# Nanobody variants against uracil-DNA glycosylase: a working record

The target was uracil-DNA glycosylase from an unclassified Campylobacter, an enzyme that removes uracil from DNA; the chain shown may be one domain of it. No binding was measured for these pages: every structure and every effect described is a computed prediction.

Target sequence: MTKSQIYRLYCYRAFGYKYVDEGFLLEDYDIWFDDLDKLKKELKFCNLCELCKTRNNVLIPSGNENAKIMIVFESPGFSADKNATAYNGQLGEKFFEIFEEVVGVSVKECYTTFLMKCRIPQNRKIDRNLLLKCAPYLSDEIRILKPKAVLSFGELCAKVLLRNDNLPSLDIIHGSLFKDSGITYIPTFGVNFLLSNPSRIDDFKSDLEKIKQSL

The site combined helix residues (L161, L162, D171 to I173, S199, R200, D203, S206, K210), strand residues (F178 to D180, Y185) and loops around E22 to D28, R163 to P168 and H174 to L177. Greasy patches at L162, I172, I173 and F178 lay among charged residues of both signs.

The binder was a nanobody, which meets its target mainly through three loops, CDR1 to CDR3. Both chains are numbered sequentially from their first residue.

Starting nanobody, the first working design: QVQLVESGGGLVQTGGSLRLSCAASGRTSSINKMGWFRQAPGKEREFVSSIFWSDGSTFYANSVKGRFTISRDNAKNTVYLQMNSLKAEDTAVYYCAALPVIEIGGDTNYGLLYWGQGTQVTVSS

A model of the two together, with the target as the first chain:
Amino acid sequence: MTKSQIYRLYCYRAFGYKYVDEGFLLEDYDIWFDDLDKLKKELKFCNLCELCKTRNNVLIPSGNENAKIMIVFESPGFSADKNATAYNGQLGEKFFEIFEEVVGVSVKECYTTFLMKCRIPQNRKIDRNLLLKCAPYLSDEIRILKPKAVLSFGELCAKVLLRNDNLPSLDIIHGSLFKDSGITYIPTFGVNFLLSNPSRIDDFKSDLEKIKQSL
Amino acid sequence: QVQLVESGGGLVQTGGSLRLSCAASGRTSSINKMGWFRQAPGKEREFVSSIFWSDGSTFYANSVKGRFTISRDNAKNTVYLQMNSLKAEDTAVYYCAALPVIEIGGDTNYGLLYWGQGTQVTVSS
Repeated sequence: MTKSQIYRLYCYRAFGYKYVDEGFLLEDYDIWFDDLDKLKKELKFCNLCELCKTRNNVLIPSGNENAKIMIVFESPGFSADKNATAYNGQLGEKFFEIFEEVVGVSVKECYTTFLMKCRIPQNRKIDRNLLLKCAPYLSDEIRILKPKAVLSFGELCAKVLLRNDNLPSLDIIHGSLFKDSGITYIPTFGVNFLLSNPSRIDDFKSDLEKIKQSL
Repeated sequence: QVQLVESGGGLVQTGGSLRLSCAASGRTSSINKMGWFRQAPGKEREFVSSIFWSDGSTFYANSVKGRFTISRDNAKNTVYLQMNSLKAEDTAVYYCAALPVIEIGGDTNYGLLYWGQGTQVTVSS
């Protein structure tokens, strides 16, 4: 991270930039990193927000750094936080297995990341203050990677990626193609929703078919 | 600017059937999805069903799967909701909704739904 980027991070933390807060979801974020290796190195020891005090591990982005497909989860679950990987556990095994069957691409050829890089404690809500401190990583990842398609899980990921707090519910927008600057964003249902509603797995599979249309 | 007009609501007995229609007019070439929501008195508006305009893929709330069928007529810019095996809990105002094709960063209101005026469905014993 450059000295200028380090200074900007301290300013965000120290002074509560109201202009950044007010435009956070509607405007491009400031550039923190221009290189994924630097981003991952700084992320490994990140302490910008209070979640650093309760996490076991930060979830570092994984997979192919030249991928055409980016996969974005809202936040790490218990297994991901404990094992420092998105690929383990019921969530990773189930959804990635379905992904590979439907899309026909190995998840190792994709780029997997999180909106929030650290596990959210059970009674903590992801609010605007947490997003301000963590979402700029995701913004830089997209700007550097320049994927063709972004698959995102859950309403919060969709709102952040599409920069619109007033998005309709996922019931109507899931699987829709939202285009910006050569990137197609495909929102789908949140992981916990799909686990609690297994009858909606066919809807998730339908959303994955839309990814093929974007490649 | 898309305008949506619902029709086909009414009073029906439990176990009966109704077919709702929603005709779209205006800039209909920009429609990505159309769908149905409903709102019972004192409750929040809830999703019922939707259909992708391009390939006809359909989606249903769990409460209506197997009983309701959504379909479309692209030539008439119309969607239909065939409601069978109606129950008292299906009583609501039914709203048609359209999600336009969206490009982020333009001047359009991306992600915003267009709504019809609603049509009352009442299911009685």

1. Tagged I104W; the binder was now predicted to bind the target far less readily, and the working design stayed as it was. I104, in CDR3, had packed against the target's L162, F178, K179 and D180, while its backbone paired with K179. With tryptophan the model gave no dependable placement, so no new contacts could be read. The larger ring system may simply have been too bulky for the space isoleucine filled.

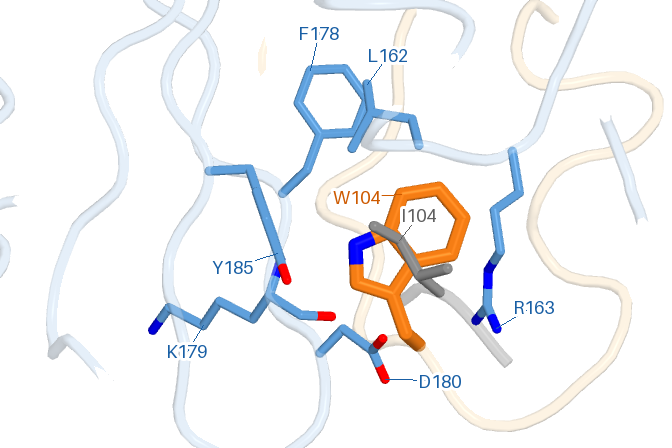
I104W, with the old side chain in gray, the new one in orange and target residues, including L162, F178 and K179, in blue. Here and below, any dashes link polar atoms that lie close in one sampled model; a bond that most other predictions lack is treated as absent in the text.

2. The thing to know about L99I/E103P/G105N is that it was predicted to weaken the interaction with the target greatly; it was not carried forward. All three sat in CDR3. L99 had packed on the target's I173, while E103 and G105 made only marginal contact with K179 and R163. The modelled complex was too uncertain to show what replaced them. Proline's rigidity may have disturbed the loop, but the three substitutions were not separated.

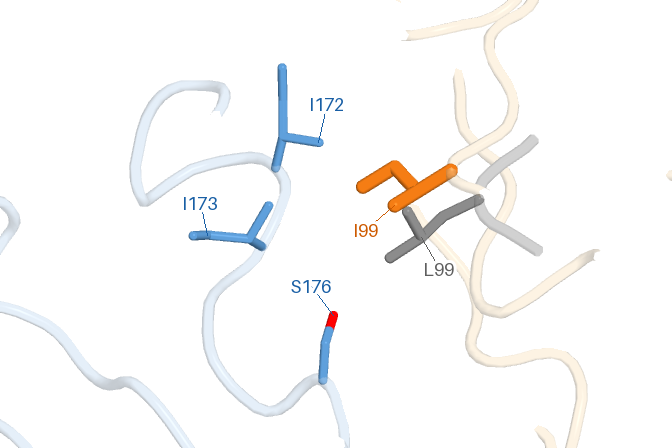
L99I from the triple variant, near target residues I172, I173 and S176.

3. The K33Q variant should bind the target far less tightly than the working design, which was kept. The side chain of K33, in CDR1, had hydrogen-bonded to the backbone of the target's I172 and H174 and lain against I172. No reliable pose came back for glutamine. It is shorter and uncharged, so it may not have replaced what lysine supplied there.

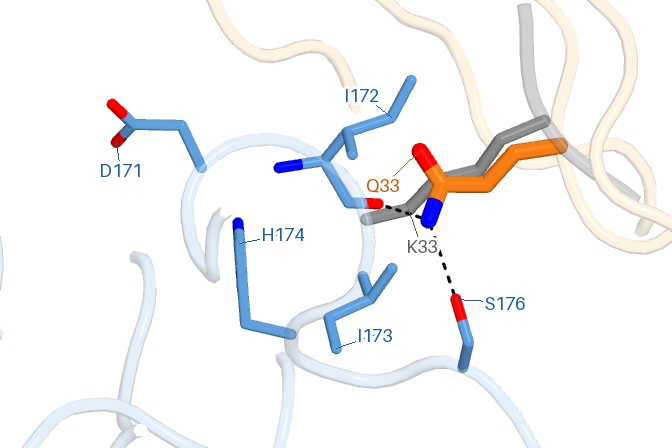
K33Q, near target residues D171, I172, I173, H174 and S176.

4. Tagged N32E/E103R/L112F; the binder was now expected to bind the target far less readily, and the working design did not change. N32, in CDR1, had lightly touched the target's S176 and L177; in CDR3, E103 had grazed K179 and L112 had grazed N166 and P168. The new contacts could not be read with any confidence. E103R put a positive charge near K179, a possible source of repulsion, though the blame cannot be divided among the three.

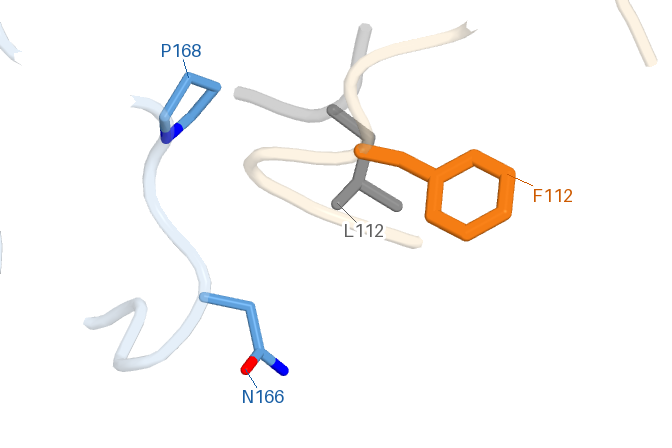
L112F from the triple variant, near target residues N166 and P168.

5. The thing to know about Y110N is that it was predicted to weaken the interaction with the target greatly; Y110 was retained. This CDR3 tyrosine had packed on the target's L162, R163 and N164, and its side chain had hydrogen-bonded to the backbone of L162 and R163. Its own backbone also bonded to N164. Asparagine lacks the aromatic ring, which may have mattered in the loop as it then stood, but the uncertain pose left that unconfirmed.

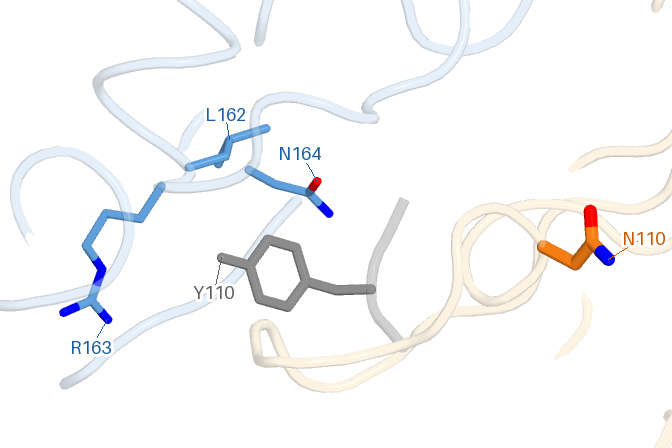
Y110N, laid onto the earlier design's pose, near target residues L162, R163 and N164.

6. The S57Y variant should bind the target far less tightly than the working design, so serine stayed. S57, in CDR2, had made only slight contact with the target's S206 and K210. The model could not place the tyrosine version securely. A large ring where a small side chain had sat may have crowded this edge of the interface.

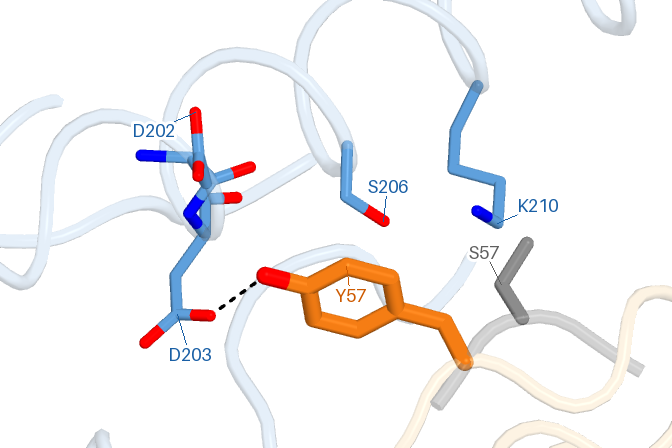
S57Y, near target residues D202, D203, S206 and K210.

7. Tagged F52L/L99I/Y110V; the binder was now modelled as binding the target far less readily, and none of the three was kept. F52, in CDR2, had packed on the target's G175, S176 and K210; L99 on I173; and Y110 on L162, R163 and N164. No trustworthy arrangement emerged. Two aromatic rings were lost together, which may have stripped away packing, but the variant does not show which substitution mattered most.

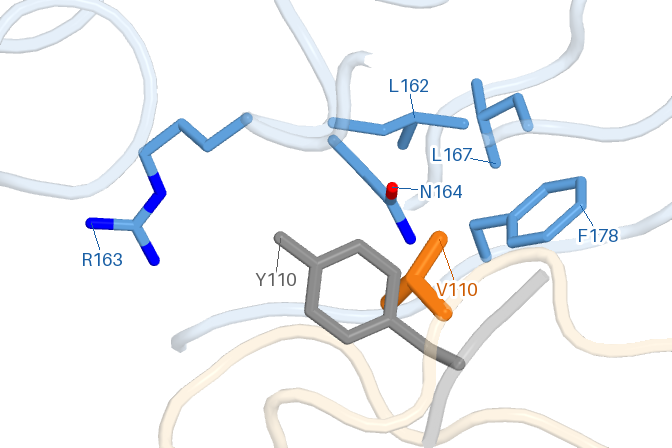
Y110V from the triple variant, laid onto the earlier design's pose, near target residues including L162, R163 and N164.

8. The thing to know about D107V is that it was predicted to strengthen the interaction with the target greatly; it became the working design. D107, in CDR3, had made no lasting contact with the target, and V107 only brushed R163. The clearer gains were next door: T108 packed on R163, and the backbone of N109 paired with that of R163. Valine may have let the loop settle closer by removing a charge that had no partner.

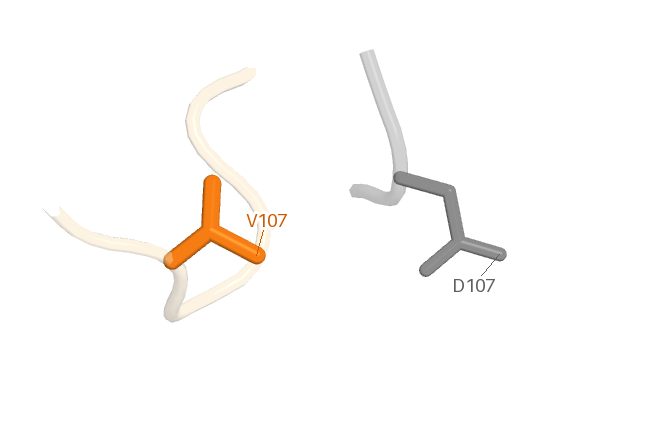
D107V, with the old binder laid onto the new pose; no target residue is close enough to be drawn.

9. The N32D variant should bind the target more tightly than the working design, and it was carried forward. N32 had only skimmed the target's S176 and L177. D32 hydrogen-bonded to S176, and neighboring K33 gained a bond to the same serine. An acidic side chain is a good hydrogen-bonding partner for a serine hydroxyl, which may account for the gain.

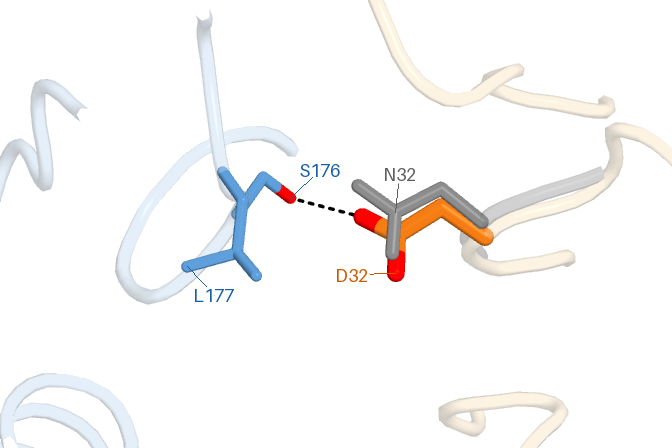
N32D, near target residues S176 and L177.

10. Tagged F59W/G106T/V107I; the binder was now predicted to bind the target far less readily, and the working design stood. In CDR2, F59 had packed on the target's H174, D203 and S206; W59 instead bonded to D171 and packed on D171, F189, R200 and D203. T106 and I107, in CDR3, made only light contacts. Elsewhere I104 gained packing on F178 and G105 a backbone bond to R163, but K33 lost its bond to S176, F52 its packing there and E103 its packing on K179. The bulkier side chains may have shifted the binder, though their effects cannot be separated.

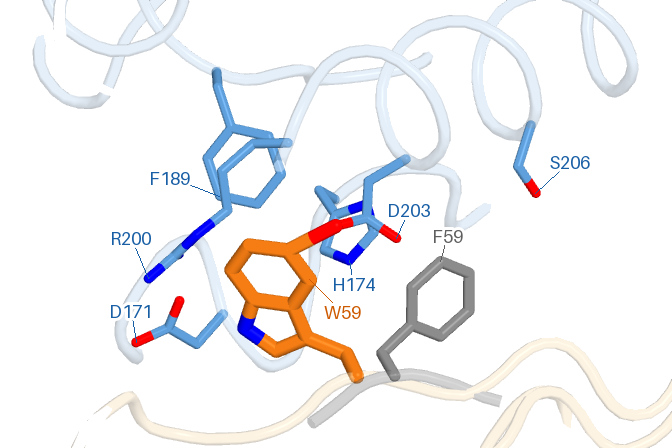
F59W from the triple variant, near target residues including D171, H174, F189 and D203.

11. The thing to know about F52H/F59D/V101W is that it was predicted to weaken the interaction with the target greatly; it was set aside. F52 had packed on the target's G175, S176 and K210, F59 on H174, D203 and S206, and V101, in CDR3, had barely met L177. The new pose was too unsure to read. F59D placed an acid near the target's acidic D203, a plausible penalty, but only one of three changes.

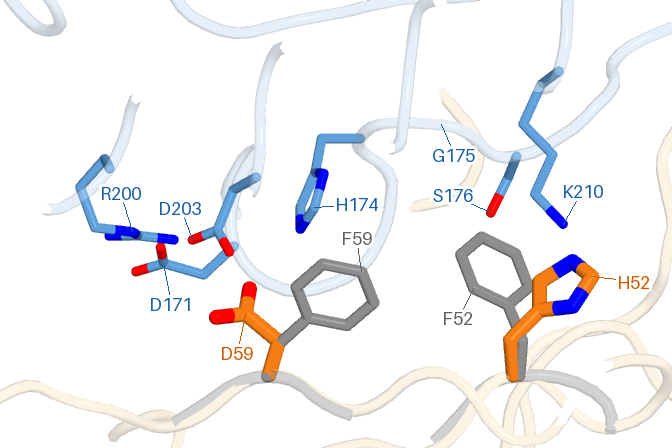
F52H and F59D from the triple variant, laid onto the earlier design's pose, near target residues including H174, S176, D203 and K210.

12. The S57A variant should bind the target about as well as the working design, which was left unchanged. S57 and A57 alike made only faint contact with the target's S206. The serine hydroxyl had no recorded hydrogen bond to the target, so its removal probably cost little.

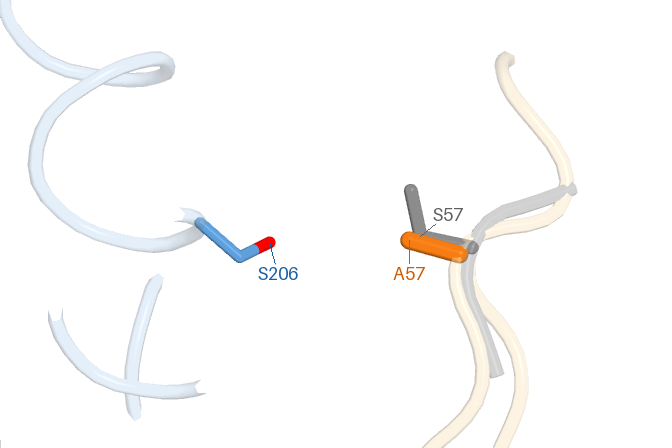
S57A, near target residue S206.

13. Tagged T108S; the binder was now predicted to bind the target about as before, and T108 was kept. T108 had packed on the target's R163. The S108 side chain hydrogen-bonded to R163 and to the backbone of L26, and also packed on L26. Both residues are small and carry a hydroxyl, which may be why the exchange was nearly neutral; the extra bonds brought no clear predicted benefit.

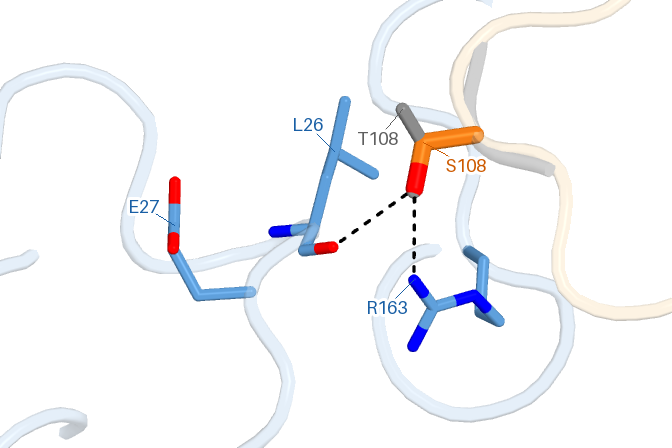
T108S, near target residues L26, E27 and R163.

14. The thing to know about S50N is that it was predicted to weaken the interaction with the target; serine remained. At this CDR2 position both side chains only grazed the target's D171 and I172. The losses lay around it: K33 no longer packed on I172, F47 on D171 or L99 on I173. The larger asparagine may have pushed these neighbors out of place.

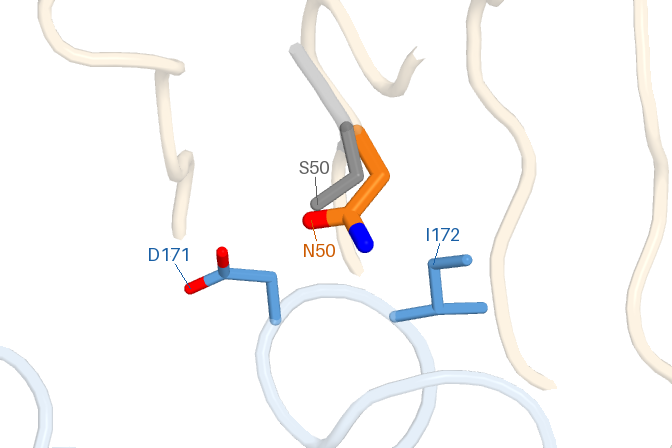
S50N, near target residues D171 and I172.

15. The M34I/N109R/Y110S variant should bind the target more tightly than the working design, and it replaced it. M34, in CDR1, touched no target residue before or after the change. N109 gave up a backbone pairing with R163 and a side-chain bond to the backbone of D165; R109 packed on F24, with a backbone bond to N166. S110 lost tyrosine's packing and side-chain bond but kept the backbone bond to N164. I104 gained packing on R163, F178 and K179, while E103 lost its packing on K179. Arginine's longer reach may have helped, but the three substitutions were not tested apart.

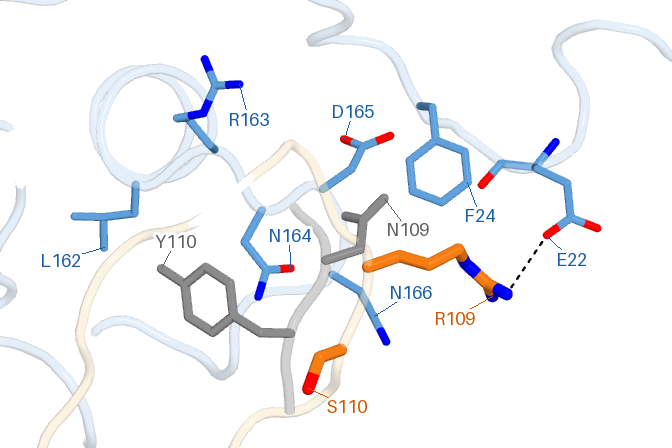
N109R and Y110S from the triple variant, near target residues including F24, R163, N164 and N166.

The last working design was the best overall, predicted to bind far more tightly than the start. It carried N32D, M34I, D107V, N109R and Y110S.

Final nanobody: QVQLVESGGGLVQTGGSLRLSCAASGRTSSIDKIGWFRQAPGKEREFVSSIFWSDGSTFYANSVKGRFTISRDNAKNTVYLQMNSLKAEDTAVYYCAALPVIEIGGVTRSGLLYWGQGTQVTVSS

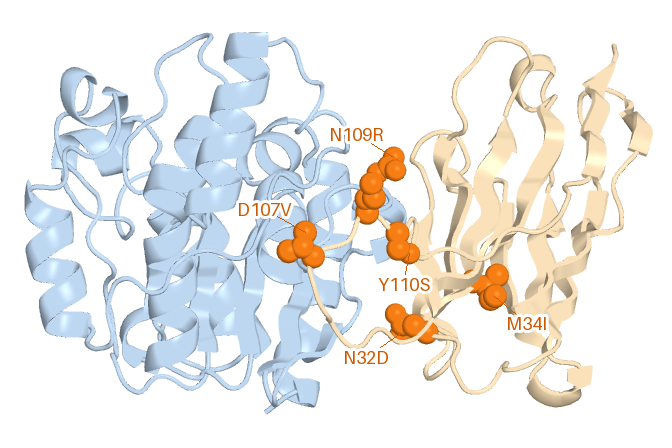
The whole final complex, with the target in pale blue, the binder in pale orange and the side chains that differ from the start as orange spheres.

**What this target wants from a binder**

The predictions favor a lysine at 33, reaching the backbone of I172 and H174, beside an aspartate at 32 that can bond to S176. Glutamate at 32 failed only in company, so it remains unjudged. Position 104 calls for a mid-sized greasy side chain against L162 and F178; tryptophan there is best avoided.

Small residues suit the crowded edges. Serine and alanine were equivalent at 57, where tyrosine failed; serine was better than asparagine at 50; and threonine and serine both served at 108. At 107, near R163, valine was strongly preferred to aspartate.

F52, F59 and L99 provide greasy contacts in the final model, and every variant that altered them was predicted to do much worse. Each of those variants carried other changes, so keeping these residues is prudent rather than proven. D55, in a salt bridge with K210, was never varied.

Position 110 depends on context: asparagine alone was harmful, yet serine was accepted alongside M34I and N109R. The tyrosine ring is therefore not indispensable, and the credit for that combination remains shared.